Designing a nanobody against an HNH nuclease domain-containing protein

The target is an HNH nuclease domain-containing protein from a marine sediment metagenome: MLSLNSLSLDYMWENVSRGDPDECWEWLGERHKSGHGRLKAVNHAGKEIYLSAHRVIWGLVNGREGIKRKTLHHECENPPCCNLRHLQPMTKAAHVDLHRPKEGDNE

The starting nanobody, numbered sequentially rather than by an antibody scheme: QVQLQESGGGLVQAGGSLRLSCAASGSDRIIVYAGWYRQAPGKQRELLASILGETATSYADSVKDRFTISRDNAKNTVYLQINSLKPEDTAVYYCNSLQRDSRGRYHAYWGQGTQVTVSS

A model of the two together, with the target as the first chain:
Amino acid sequence: MLSLNSLSLDYMWENVSRGDPDECWEWLGERHKSGHGRLKAVNHAGKEIYLSAHRVIWGLVNGREGIKRKTLHHECENPPCCNLRHLQPMTKAAHVDLHRPKEGDNE
Amino acid sequence: QVQLQESGGGLVQAGGSLRLSCAASGSDRIIVYAGWYRQAPGKQRELLASILGETATSYADSVKDRFTISRDNAKNTVYLQINSLKPEDTAVYYCNSLQRDSRGRYHAYWGQGTQVTVSS
């Protein structure tokens, strides 16, 4: 069981399949039913928790401030992707709005 | 447009070494990822080595014992040391990078390539 204090960019990077920078880089570990990469860790209180792989990588590189209480949207629409270029933080309301079918003007 | 410029290629005898460089020109951005690739005629481009952040490296099995990726942030440059070269290493070598701008957006850049030719 991996503790939160043991999470490192080295560990995460070993578990990502990589190609060209314009391609998806997929998490090689466990996947959530939604398709997102996930991993199990133990928090500072000793409790077992699940983490999203793409969010962990983003946080290790950029800090967590920009994704706190936000969705980290996959612009590639490939949930296991961990390519930072394919990810964009957005509010939950904005993310729902992005995927809502929109009625356009018919004239 | 900002580009990466590879250098350090050339003709070398088998068993020799080269140090490839990849320098970002005209950019004040932070390199977050860099990768070295190669492509021989008629073959798919192959990822050889990558570095994420400052220390998280990864290598293709075929080159793991011979190639080393590193970076020098002061020079905004990424290096690939390629040792014990074989004729099979003959290819065009490319670098790429993901660079983060001041607004937190990522940009991808490819170099133009540098030829490495290994004679027997």

All structures, and all verdicts on whether a mutation strengthens, weakens or maintains binding, are computed rather than measured.

1. What happens when the starting nanobody, the first template, receives Tyr33→Leu, Thr55→Asp and Tyr106→Gln? Binding is predicted to diminish sharply. In the template, Tyr33 in CDR1 rests on target Trp13 and Trp25, while Tyr106 in CDR3 lies against target Trp58, Leu84 and Arg85. Losing both rings may be costly, and Asp55 could repel target Asp10, but no reliable complex emerges to separate these effects.

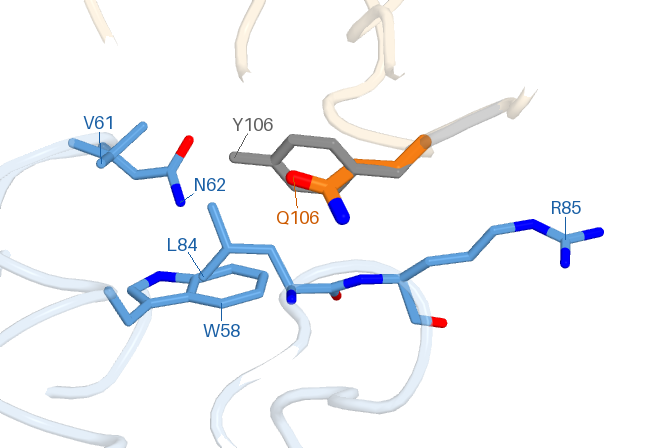
Tyr106→Gln overlaid on the template's pose near Trp58, Leu84 and Arg85, with the old side chain gray, the new one orange and target residues blue. Dashes in these pictures mark polar contacts in a single prediction; some don't hold up in repeat predictions, and the text doesn't count them.

2. How do Leu52→Val, Asn96→Gly and Tyr106→Arg fare? They are predicted to be very harmful, leaving the binding mode uncertain. Leu52 in CDR2 normally covers target Leu9 and Trp13, and Asn96 in CDR3 meets target Pro21. Shortening both may leave gaps, while Arg106 would bring positive charge near target Arg85.

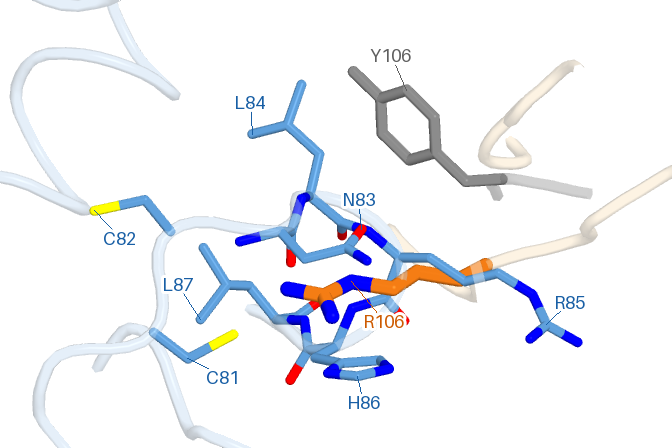
Tyr106→Arg overlaid on the template's pose near target Leu84 and Arg85.

3. What does Tyr106→Phe do alone? It is predicted to be harmless, with no clear gain, so Tyr106 stays. The ring still contacts target Trp58, Leu84 and Arg85, but the hydrogen bond to target Asn62 goes with the hydroxyl. That bond appears dispensable.

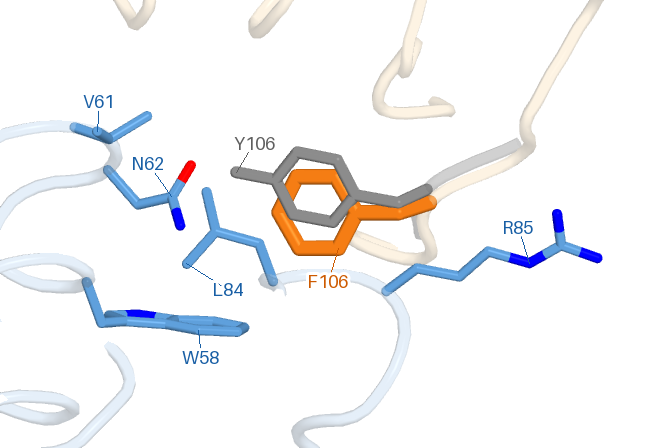
Tyr106→Phe with target Trp58, Asn62, Leu84 and Arg85.

4. What follows from Tyr33→Lys and Ser50→Val? The pair is predicted to diminish binding greatly, and the variant cannot be placed with confidence. Lysine puts a charge where a ring met two target tryptophans, and valine cannot make the hydrogen bond from Ser50, in CDR2, to target Trp13. Either could matter.

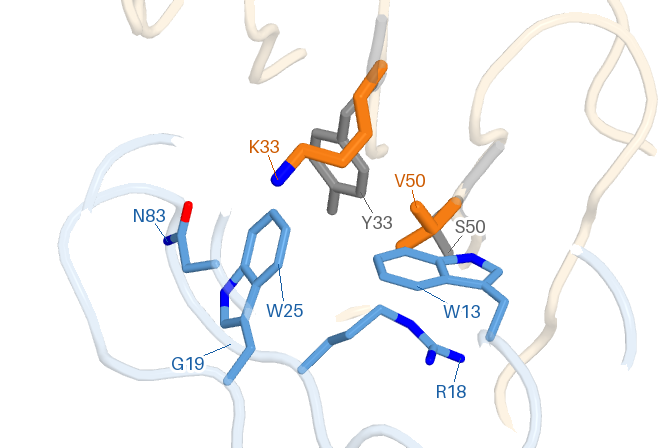
Tyr33→Lys and Ser50→Val overlaid on the template's pose near target Trp13 and Trp25.

5. How does the nanobody respond to Tyr33→Phe, Thr57→Lys and Gly104→His? This variant is predicted to boost binding and becomes the template. Phe33 keeps target Trp13 and Trp25 and adds Pro21, suggesting that a plain ring suits this nonpolar patch. Lys57, like the threonine, only grazes target Asp10 and Trp13, and His104 in CDR3 now brushes target Asn62. Nanobody Ser58 also settles against target Arg18. The credit cannot be divided among the mutations.

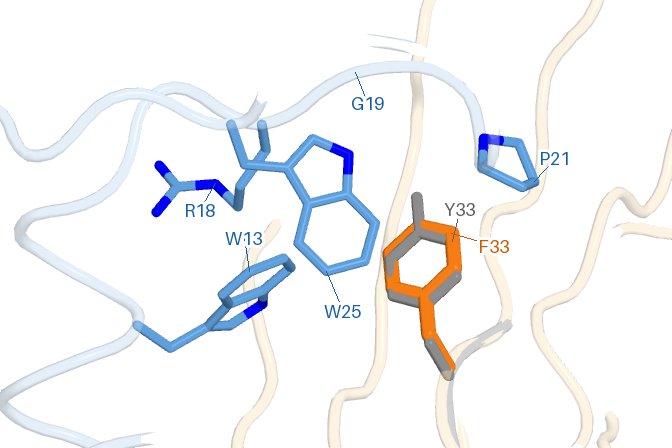
Tyr33→Phe with target Trp13, Pro21 and Trp25.

6. What is the effect of Leu52→Ile with Ala108→Ser? They are predicted to be harmful. Ile52 adds target Val61 to its neighbors, and Ser108 in CDR3 still meets target Arg85. However, nanobody Ala56 loses target Trp13, and the Tyr106 backbone loses a hydrogen bond to target Arg85. Small changes in shape may unsettle the surrounding fit.

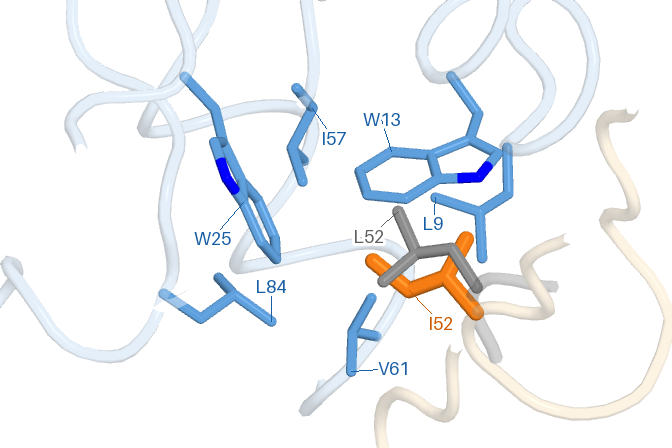
Leu52→Ile with target Leu9, Trp13 and Val61.

7. Where do Leu52→Trp, Thr55→His and Tyr106→Lys lead? Binding is predicted to diminish severely, with no dependable model of the complex. Tryptophan may crowd the space by target Leu9 and Trp13, and lysine brings charge to the largely nonpolar site around target Trp58 and Leu84. Thr55 only skimmed target Asp10, so the histidine's role is unclear.

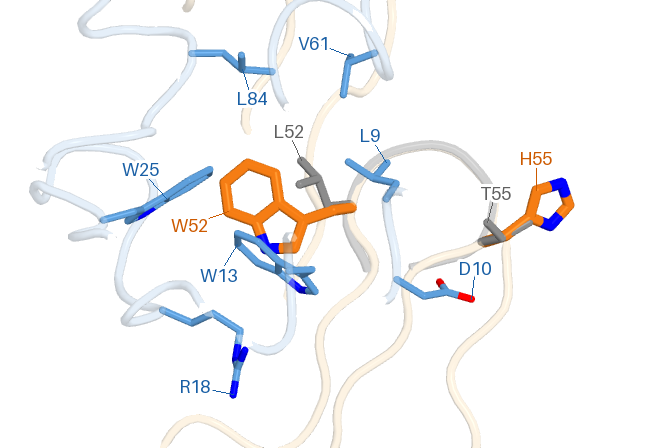
Leu52→Trp and Thr55→His overlaid on the template's pose near target Leu9, Asp10 and Trp13.

8. What comes of Phe33→Trp and Ala108→Lys? Together they are predicted to be very harmful, and no convincing arrangement is found. The larger ring may not fit among target Trp13, Pro21 and Trp25, or Lys108 may be repelled by target Arg85, which the alanine touched.

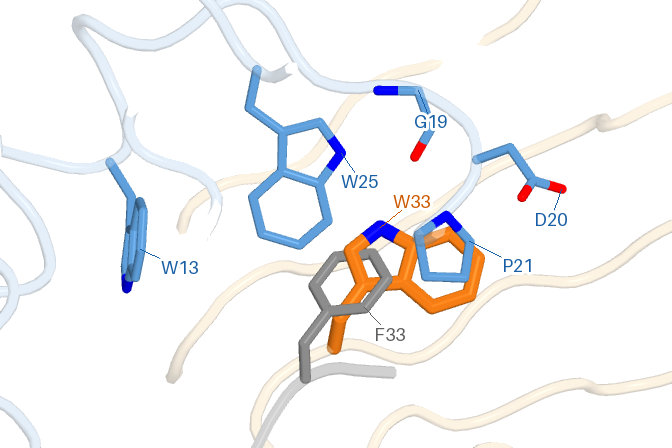
Phe33→Trp with target Trp13, Pro21 and Trp25.

9. How does Leu52→Phe perform alone? It is predicted to diminish binding. The ring keeps target Leu9 and Trp13 and also reaches Trp25, Ile57, Val61 and Leu84. These extra contacts do not explain the decline, though the larger side chain may fit with some strain.

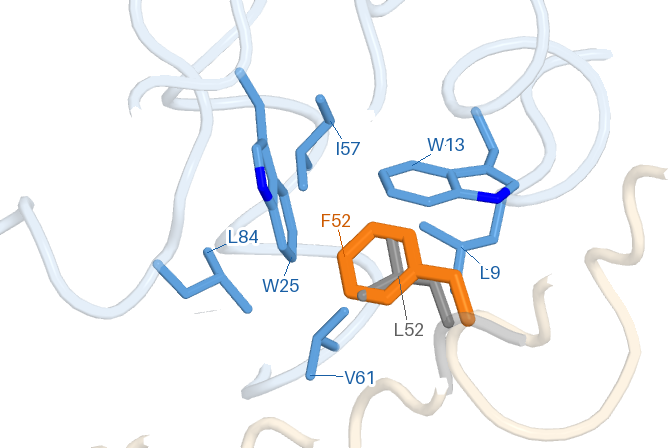
Leu52→Phe with target Leu9, Trp13, Trp25, Ile57, Val61 and Leu84.

10. What about Leu52→Pro with Ala56→Ser? This variant is predicted to be very harmful, and its placement is uncertain. Proline lacks leucine's reach and could distort CDR2. In that same loop, Ala56 nestles against target Leu9, Asp10 and Trp13, with a backbone hydrogen bond to Asp10. The serine's own effect is unknown.

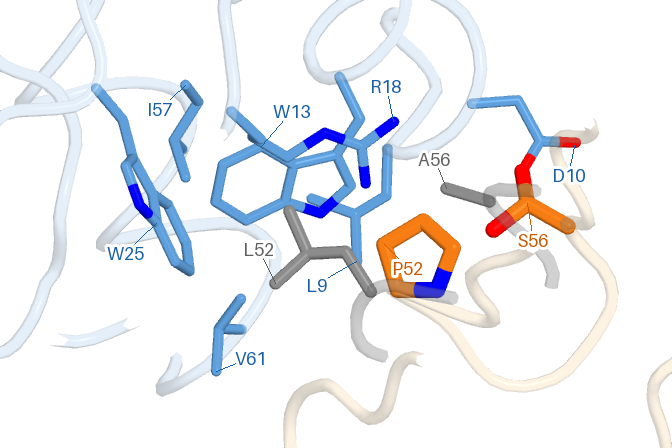
Ala56→Ser and Leu52→Pro with target Leu9, Asp10 and Trp13.

11. What do Ser50→Pro and Ser97→Trp bring? They are predicted to diminish binding greatly, and the nanobody shifts on the target. Pro50 meets target Arg18 instead of bonding to Trp13, while Trp97 in CDR3 finds no lasting partner where serine grazed target Pro21. Phe33 leaves both target tryptophans and Leu52 leaves target Leu9. A new salt bridge from nanobody Arg105 to target Glu75 apparently cannot compensate.

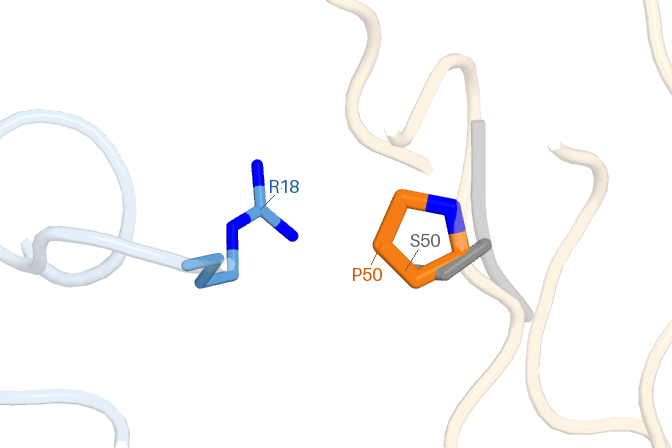
Ser50→Pro near target Arg18, with the old nanobody overlaid on the new pose.

12. What happens with Ala56→His? A steep drop in binding is predicted, and no trustworthy complex forms. Alanine's methyl group sits close against target Leu9, Asp10 and Trp13, so an imidazole ring probably has too little room.

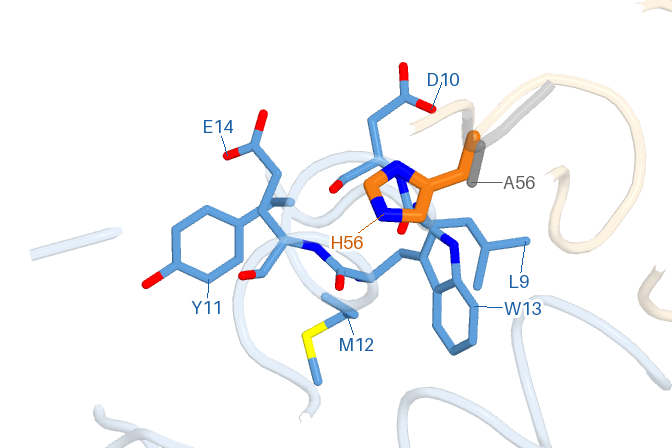
Ala56→His overlaid on the template's pose near target Leu9, Asp10 and Trp13.

13. How does Asn96→Ser turn out? It is predicted to be helpful, and Ser96 enters the template. Both side chains touch target Pro21, so the contacts offer no clear explanation. The smaller residue may simply sit more comfortably there.

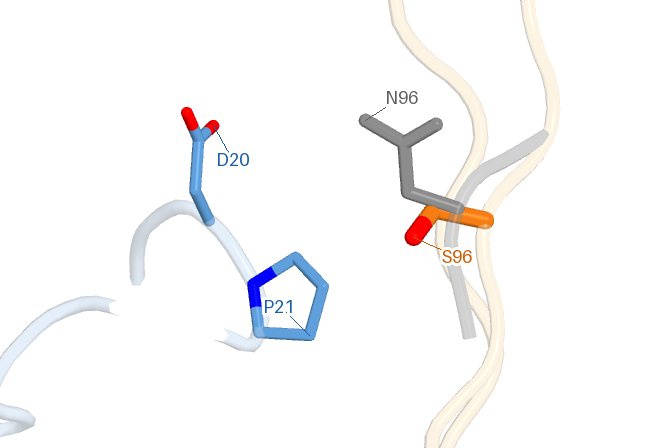
Asn96→Ser with target Asp20 and Pro21.

14. What results from His104→Trp and Tyr106→Val? The pair is predicted to boost binding, and both are carried forward. Where histidine touched target Asn62, Trp104 spreads across target Trp58, Gly66 and Pro89. Val106 gives up the hydrogen bond to Asn62 but keeps target Trp58, Leu84 and Arg85, including the backbone bond to Arg85. Nanobody Val32 gains target Leu84, and contact with target Pro21 passes from Phe33, Ser96 and Ala108 to Tyr37 and Leu98. The large and small side chains may complement each other, but neither mutation is tested alone.

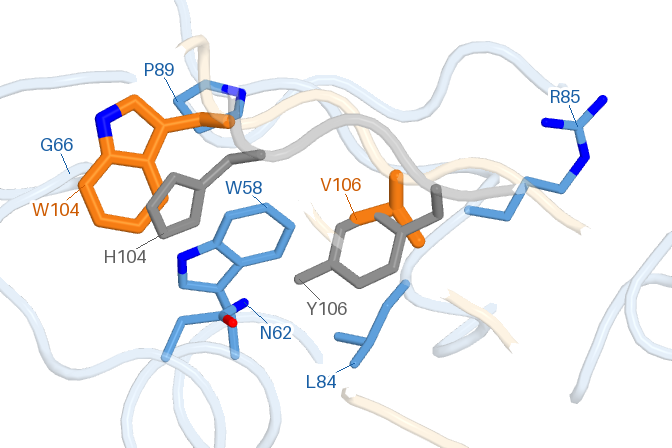
Tyr106→Val and His104→Trp with target Trp58, Gly66, Leu84, Arg85 and Pro89.

15. What does Val106→Trp do? It is predicted to be harmful. Trp106 touches the same target residues, but trades the backbone bond to Arg85 for a hydrogen bond to the Leu84 backbone. The contacts just gained by nanobody Val32, Tyr37 and Leu98 disappear, although Phe33 and Ser96 return to target Pro21. Beside Trp104, a second bulky ring may alter how the nanobody sits.

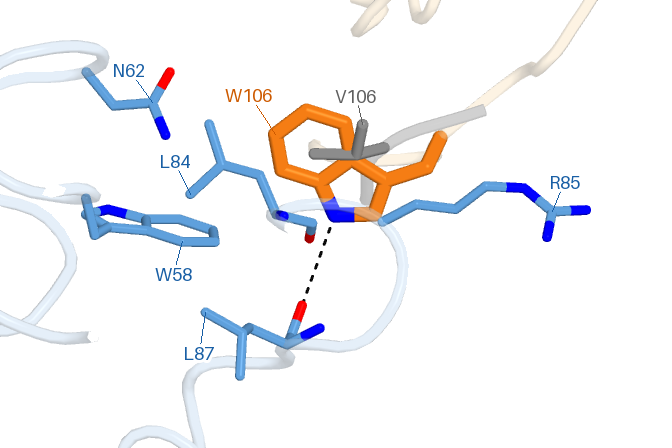
Val106→Trp with target Trp58, Leu84 and Arg85.

16. How do Ser50→Gly and Ala56→Thr compare with the template? They are predicted to be harmless but no better, and are not kept. Gly50 loses the hydrogen bond to target Trp13, which nanobody Ser58 takes over at the expense of its bond to target Arg18. Thr56 keeps alanine's contacts and hydrogen-bonds to target Asp10. Gains and losses may roughly cancel.

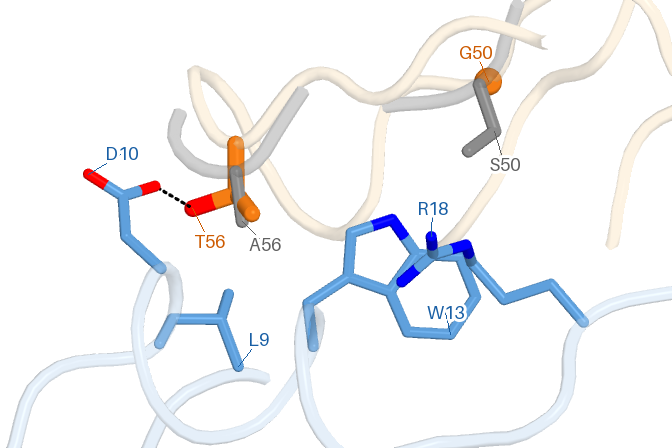
Ala56→Thr and Ser50→Gly with target Leu9, Asp10, Trp13 and Arg18.

The best design is variant 14, predicted to bind far better than the start through a confidently modelled interface. It carries Tyr33→Phe, Thr57→Lys, Asn96→Ser, Gly104→Trp and Tyr106→Val: QVQLQESGGGLVQAGGSLRLSCAASGSDRIIVFAGWYRQAPGKQRELLASILGETAKSYADSVKDRFTISRDNAKNTVYLQINSLKPEDTAVYYCSSLQRDSRWRVHAYWGQGTQVTVSS

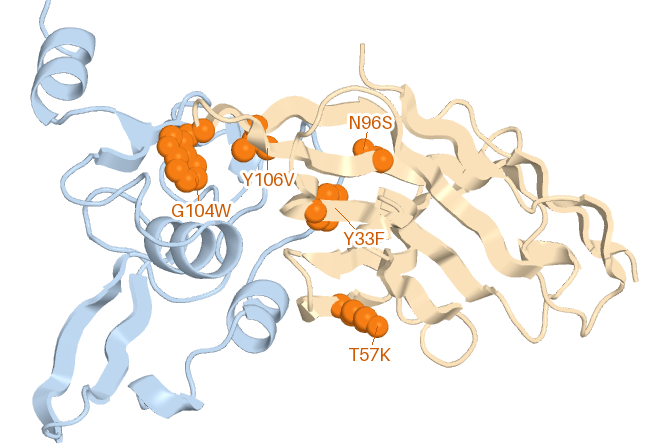
The final complex, with the target pale blue, the nanobody pale orange and side chains that differ from the start as orange spheres.

The predictions favor nonpolar side chains of well-matched size on two target patches. Around target Leu9, Trp13 and Trp25, they favor nanobody Phe33, Leu52 and a small residue at 56. Around target Trp58, Leu84, Arg85 and Pro89, they favor the broad ring of Trp104 beside a compact Val106, supported by Val32, Leu98 and Ala108. Serine is preferred to asparagine at 96.

Polar links complete the modelled interface: nanobody Arg45 to target Asp20, Tyr37 to the target Gly19 backbone, Ser50 to target Trp13, Ser58 to target Arg18, and Arg100 to target Asn62.

The predictions argue against extra bulk at 52 and 56, and against tryptophan at 106 beside Trp104. Positive charge at 33, 106 or 108 and proline at 50 or 52 also look unfavorable, although these appear only alongside other mutations.